# Reading a nanobody interface on Ycf54

The surface this nanobody covers on Ycf54, from Corallinales, runs from a helix bearing arginines and hydrophobic side chains, through a loop with accessible backbone, into a largely nonpolar strand. All structures and binding effects described here are computed, not measured.

Target sequence: MKRYYFLIATTDFLFFQEPIEEILRERMRHYLSIEKSLDFCLTTNLDFLDTPSLKQIKENIVTPSAAVVSLNPKFIDWLKLRVRYGITGSFTSLSFQQQNSILLVS

Starting nanobody: QVQLVESGGGLVQPGGSLRLSCAASRSISSLNAVGWYRQAPGKERESVASHFNTRFIDYADSVKGRFTISRDNAKNTVYLQMNSLKPEDTAVYYCTTSSINAERLSWGQGTQVTVSS

Here is the predicted structure of the unmutated complex.
Amino acid sequence: MKRYYFLIATTDFLFFQEPIEEILRERMRHYLSIEKSLDFCLTTNLDFLDTPSLKQIKENIVTPSAAVVSLNPKFIDWLKLRVRYGITGSFTSLSFQQQNSILLVS
Amino acid sequence: QVQLVESGGGLVQPGGSLRLSCAASRSISSLNAVGWYRQAPGKERESVASHFNTRFIDYADSVKGRFTISRDNAKNTVYLQMNSLKPEDTAVYYCTTSSINAERLSWGQGTQVTVSS
């Protein structure tokens, strides 16, 4: 079971504000230029917050929000410092891991 | 082990169109980035089009305005519509998928596109 790290911010911030869009696009281009799989995704599905340890974060969300999710905590920490905005944390989830995996055929 | 199978390649005249398809043997999550690469003889493989999850679609400068990537997650299929084809587009085209759970891209076997008068 893998531990995922996140930065949560409003959907408007993560999807439409040019500084964040540029950061994510440049990282995507870099990884693809060296033929590596991306180390992050962007999701509006925040069901991973439905645990006792993350309940307070979910209860404090009053605006439509999304997450940058990664297995790389240094990227999430760097991103938080860069934008000075958002809530960070971590979780484990088999359902999230399965959604992000291409299952092997026998 | 995921299998990606490309189809739709072939011989076409300059100015023509082709639609490439890439079928995945397993579900492609809406959170997976998908893409197309190509490799011409004697050249390094290059990214052509990428559909990152959500709002990010990126193209190589050489194909902007002519190629369109799309995906149908219900059919586990990724498409590349190629219009206004040029001899310089001649290459083997590879479908790829990305996952945050993996370090390396998943690759198909490739399909040949040849643009020649």

Numbering is sequential along each chain, without an antibody scheme. At the start, the binder's CDR2 lies against the helix and strand, while CDR3 follows the target loop around S37. Each variant is compared with the reference, meaning the best design so far.

## 1. S98N

When S98N is modeled in CDR3, the complex is strongly destabilized. The original serine hydrogen-bonds to target S37 and the backbone of target L38. The variant has no reliable pose to inspect, but I suspect the larger amide cannot fit so close to the loop.

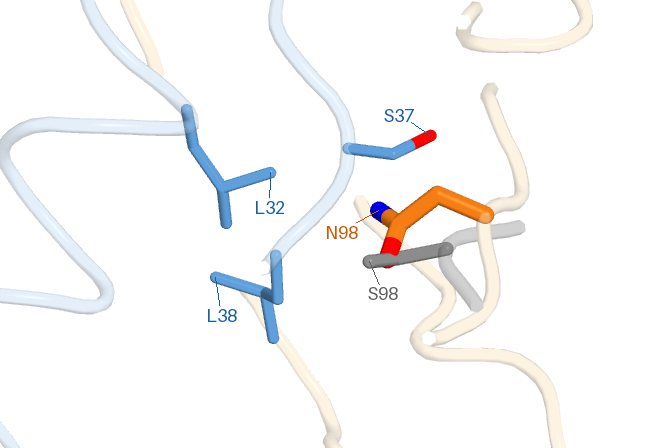
S98N near target L32, S37 and L38, with the old side chain gray, the new one orange and target residues blue. Each close-up shows one of several predicted models, with close polar atoms joined by dashes; some don't hold up in repeat predictions, and the text doesn't count them.

## 2. F52Y

F52Y, in CDR2, leaves predicted engagement comparable to the reference. The phenylalanine rests against target M28, L38, F40, C41 and L42. Tyrosine keeps L38, C41 and L42 and hydrogen-bonds to the L42 backbone, while binder S98 loses its hydrogen bonds. Gains and losses apparently cancel, and the swap is not kept.

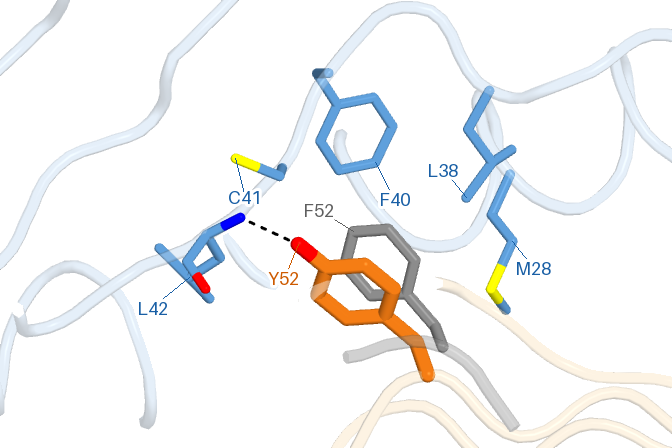
F52Y among target M28, L38, F40, C41 and L42.

## 3. S98D

Between the reference and the S98D variant, the better predicted binder is the reference, by far. No dependable pose emerges. Aspartate adds bulk and charge beside target S37 and L38 and cannot donate a hydrogen bond as serine does, any of which could contribute.

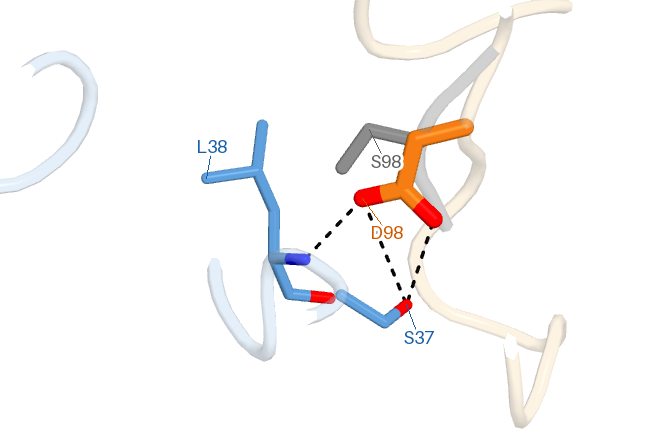
S98D beside target S37 and L38.

## 4. I100L

As I read the prediction, I100L is a non-event for binding. This CDR3 side chain still meets target Y4, D39 and F40, exchanging C41 for V69 as the binder shifts. The patch seems to accept either aliphatic shape, and isoleucine stays.

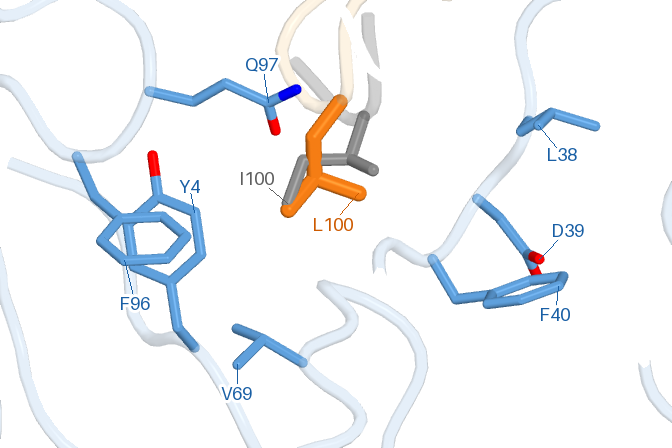
I100L with target Y4, D39, F40, V69 and their neighbors.

## 5. D58E and S98T

Computed binding strength with D58E and S98T is lower than for the reference. In CDR2, glutamate preserves the salt bridges to target R25 and R29. Threonine leans on target S37 but lacks the serine's hydrogen bonds. I suspect its extra methyl group, though the paired swaps prevent a firm assignment.

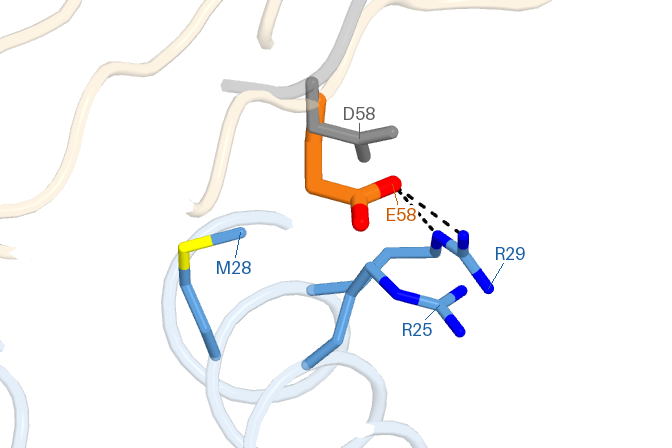
D58E facing target R25, M28 and R29.

## 6. D58P

With D58P, predicted affinity holds steady. Proline gives up the salt bridges to target R25 and R29 and only grazes target L32. The binder shifts, bringing its N32 onto the backbone of target L38 and F40, which may compensate. Aspartate is retained.

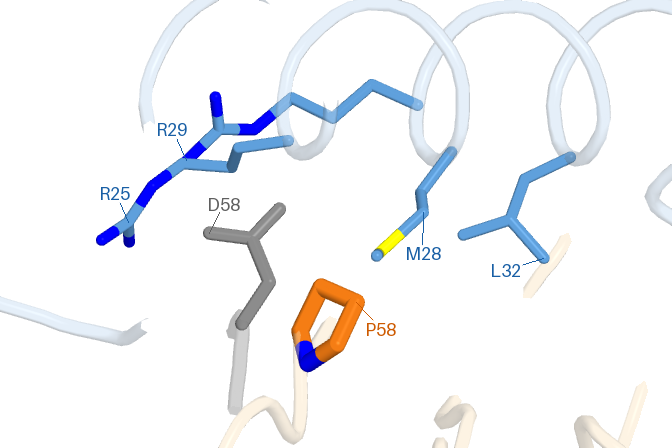
D58P near target R25, M28, R29 and L32.

## 7. L105Y

Modeling L105Y in CDR3 gives a much less stable complex. Leucine lies along target E35, K36 and S37, whereas the tyrosine variant cannot be placed with confidence. A long, rigid ring may be too much for this stretch of loop.

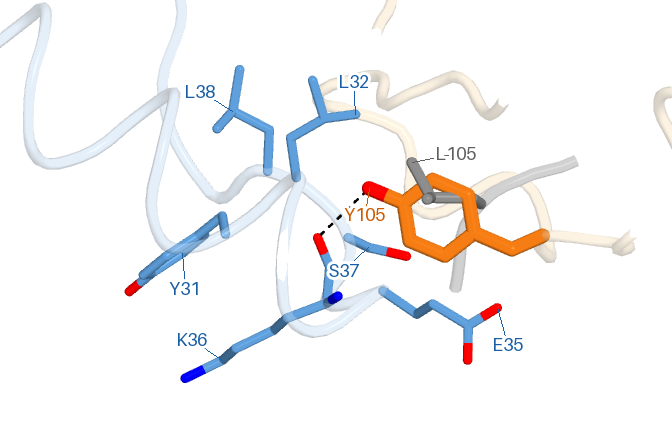
L105Y beside target E35, K36, S37 and nearby residues.

## 8. S29E and D58W

The combined effect of S29E and D58W is predicted engagement on a par with the reference. In CDR1, position 29 loses its hydrogen bond to the target Q99 backbone. Tryptophan lies against target R29 without the former salt bridges, and binder N32 again reaches the target in a shifted pose. Neither swap is kept.

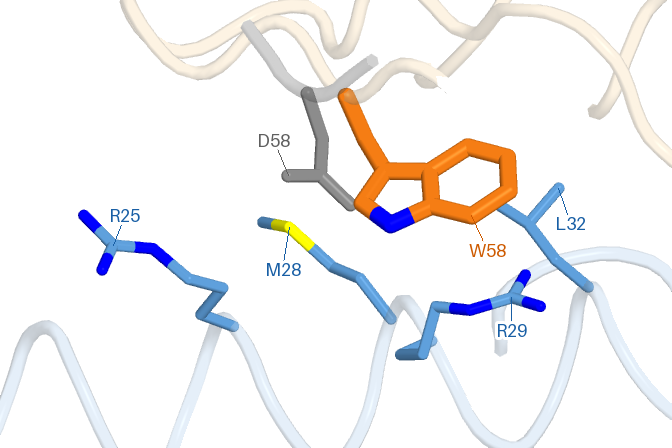
D58W with target R25, M28, R29 and L32.

## 9. F52W

Of the reference and the F52W variant, neither is predicted to bind better. The indole keeps the phenylalanine's hydrophobic partners and adds target L24, while binder D58 loses its bridge to target R25. There seems to be room for a larger ring but no reward, so phenylalanine stays.

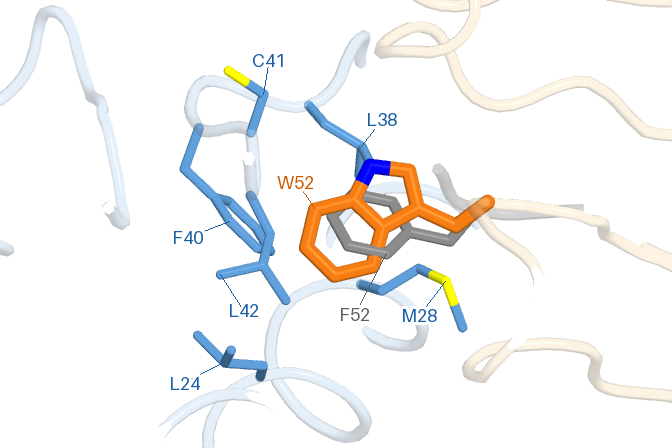
F52W among target L24, M28, L38, F40, C41 and L42.

## 10. F52V and S98N

I read F52V with S98N as a large loss for predicted binding. There is no trustworthy pose. Valine probably covers less of the patch around target F40 than phenylalanine does, but S98N was already very damaging alone, so valine's own cost is unknown.

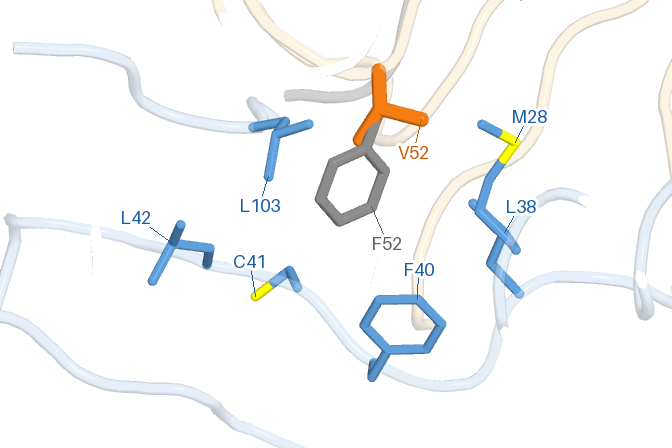
F52V near target M28, L38, F40, C41 and L42.

## 11. T54V

Modeled binding strength for T54V seems level with the reference. Neither threonine nor valine makes a lasting target contact from this CDR2 position, which may explain the indifference. Nearby, binder I57 and D58 lose polar contacts with target R25, and binder F56 gains target M28. The swap is dropped.

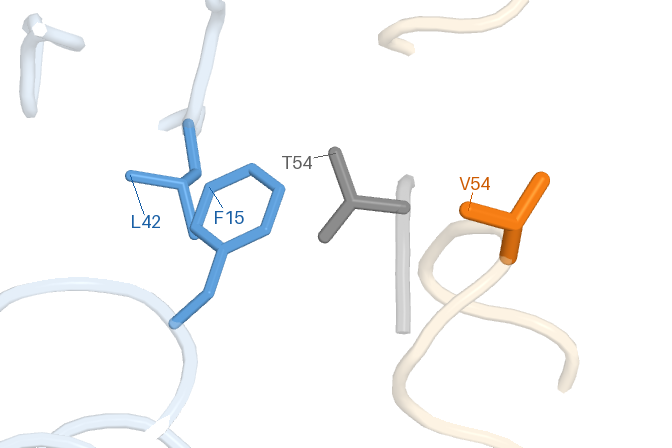
T54V with target F15 and L42.

## 12. F52D and R104K

With F52D and R104K, predicted affinity falls sharply. Aspartate gives up the ring's hydrophobic contacts and merely brushes target M28, and the pose moves. In CDR3, position 104 only skims target S37 with either side chain. A carboxylate facing a nonpolar patch is the likelier cause, although it is not tested alone.

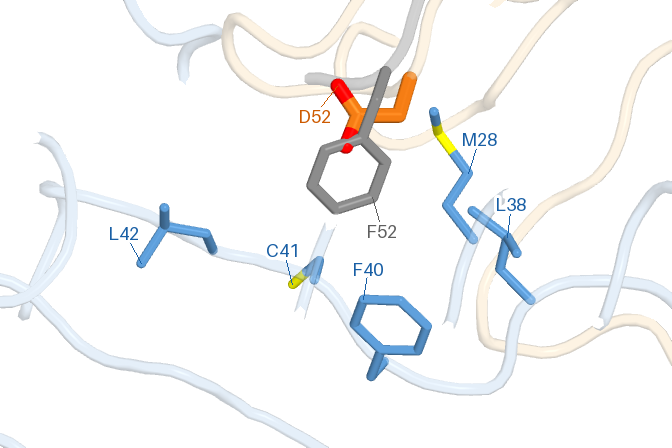
F52D against target M28, L38, F40, C41 and L42.

## 13. A102E

When A102E is modeled in CDR3, the complex is stabilized, and this variant becomes the reference. Both residues hydrogen-bond to target S37 through their own backbone, so the local contact does not explain the gain.

The pose does shift. Binder N32 now bonds to the backbone of target L38 and F40 and touches C41, while binder L31 leaves target T43 and F96 and binder S98 loses its bond to target S37. Similar N32 contacts came with D58P without a gain, so I would not credit them alone.

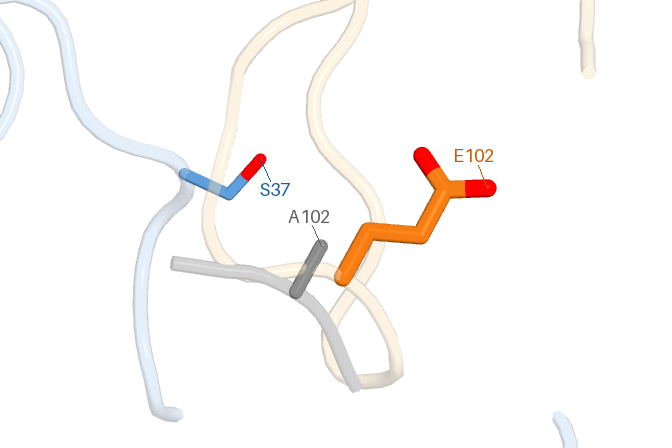
A102E beside target S37.

## 14. F52Y

On the E102 background, F52Y gives predicted engagement comparable to the reference. As the pose shifts, the ring leaves target F40, C41 and L42 for M28 and L32, keeps L38, and hydrogen-bonds to the target R29 backbone. This looks like an even trade of strand for helix, and phenylalanine remains.

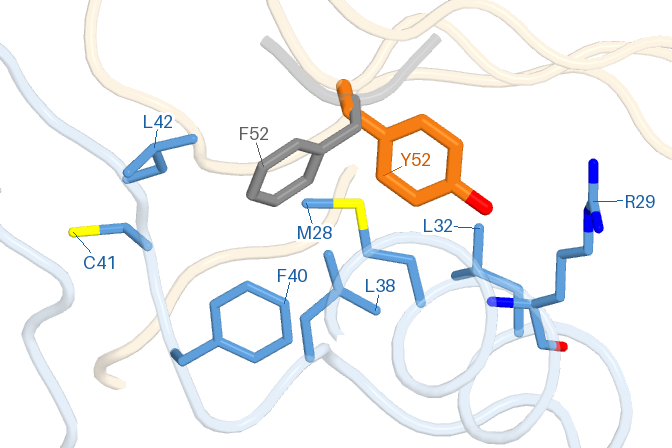
F52Y with target M28, R29, L32, L38, F40, C41 and L42.

## 15. S99Y

Set against the S99Y variant, the reference is much the better predicted binder. This CDR3 serine sits lightly by target S37 and L38. Tyrosine makes a backbone hydrogen bond to S37, but the binder moves and its F52 loses target F40, C41 and L42. F52Y lost those contacts without penalty, so I suspect a broader problem with bulk beside the loop.

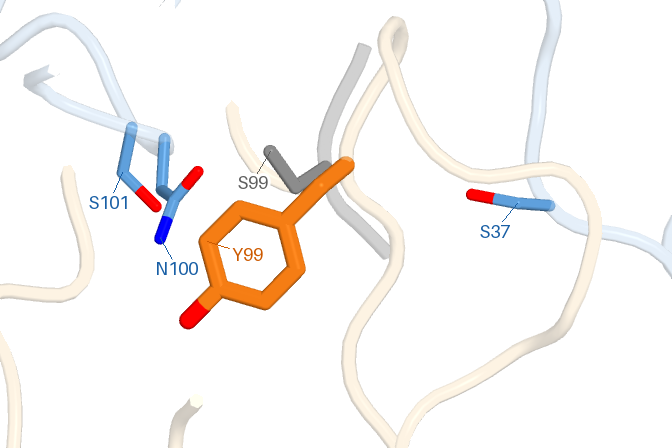
S99Y near target S37, N100 and S101.

## 16. D58Q and L105Y

To my eye, D58Q with L105Y is a heavy loss for modeled binding, with no convincing pose. Glutamine removes the charge facing target R25 and R29, and tyrosine replaces the leucine along target E35 to S37. Earlier variants tolerated losing that charge but not this tyrosine, which points toward L105Y.

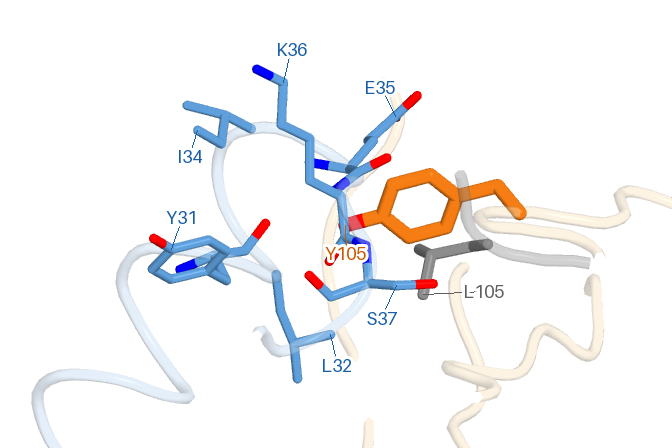
L105Y, laid onto the earlier design's pose, near target L32, E35, K36 and S37.

## 17. D58Y

Computed binding strength for D58Y is about level with the reference. Tyrosine trades the salt bridges to target R25 and R29 for contact with target L32, which binder S50 and F52 also reach. Nonpolar contact may substitute for charge pairing here, but the swap is not carried forward.

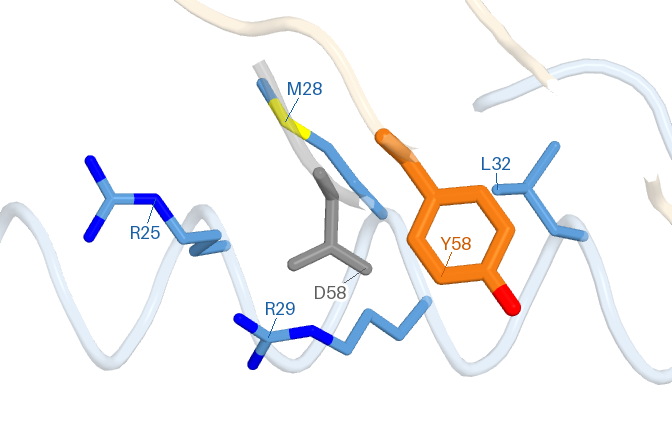
D58Y with target R25, M28, R29 and L32.

## 18. S98N and E103W

When the binder takes S98N and E103W, its predicted affinity drops steeply, and its placement is uncertain. In the reference, binder S98 bonds to the target L38 backbone, and E103, also in CDR3, pairs backbone to backbone with target S37. S98N could account for the whole loss, so we learn little about tryptophan.

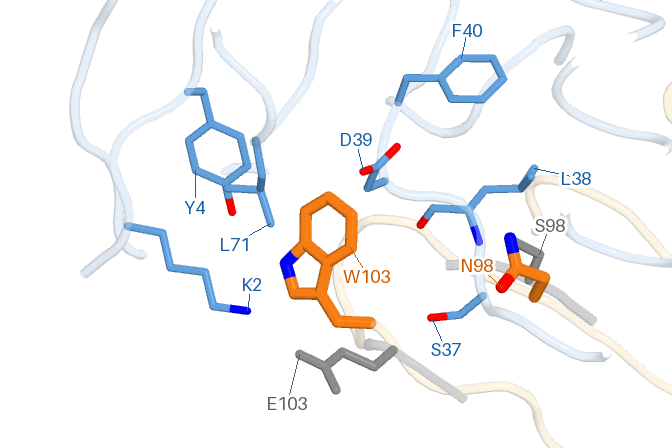
E103W and S98N with target K2, Y4, S37, L38, D39 and their neighbors.

## 19. L31F and I57K

Modeled together, L31F and I57K stabilize the complex, and both are kept. In CDR1, leucine only grazed target Q98, and phenylalanine finds no steady partner. In CDR2, lysine retains the isoleucine's backbone hydrogen bond to target R25.

Elsewhere, binder F52 gains target L24 and binder I100 gains target Y4, although binder K64 comes near the like-charged target R29. Better seating of those hydrophobic residues may be the benefit, but neither swap can be credited separately.

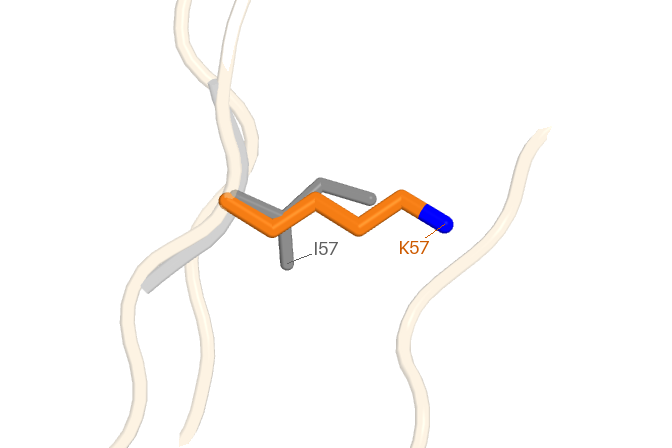
I57K, with no target residue close enough to be drawn.

## What Ycf54 wants from a binder

The best design carries L31F, I57K and A102E. It is predicted to bind far better than the start, with a confidently modeled interface.

Final sequence: QVQLVESGGGLVQPGGSLRLSCAASRSISSFNAVGWYRQAPGKERESVASHFNTRFKDYADSVKGRFTISRDNAKNTVYLQMNSLKPEDTAVYYCTTSSINEERLSWGQGTQVTVSS

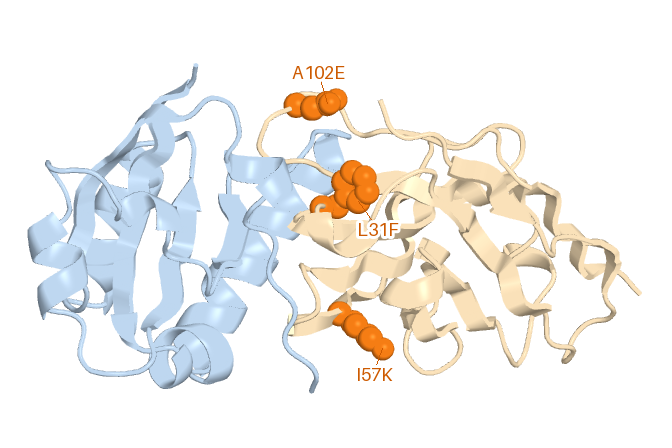
The whole final complex, with the target pale blue, the binder pale orange and side chains that differ from the start as orange spheres.

The predictions favor a CDR3 that fits closely along the target loop from E35 to L38. On the binder, that means small serines at 98 and 99, leucine at 105, and backbone hydrogen bonds from 102 to 104 onto target S37. Glutamate at 102 is the only swap predicted to help by itself, while F31 and K57 are supported only as a pair.

They also favor an aromatic ring at binder 52, over target M28, L38 and the adjoining strand, and isoleucine or leucine at binder 100, against target Y4 and F40. Binder D58 pairs with the helix arginines, yet that position tolerates very different side chains.

The swaps to avoid are asparagine or aspartate at binder 98 and tyrosine at 99 or 105. On weaker evidence from paired swaps, the predictions also disfavor threonine at 98 and aspartate at 52.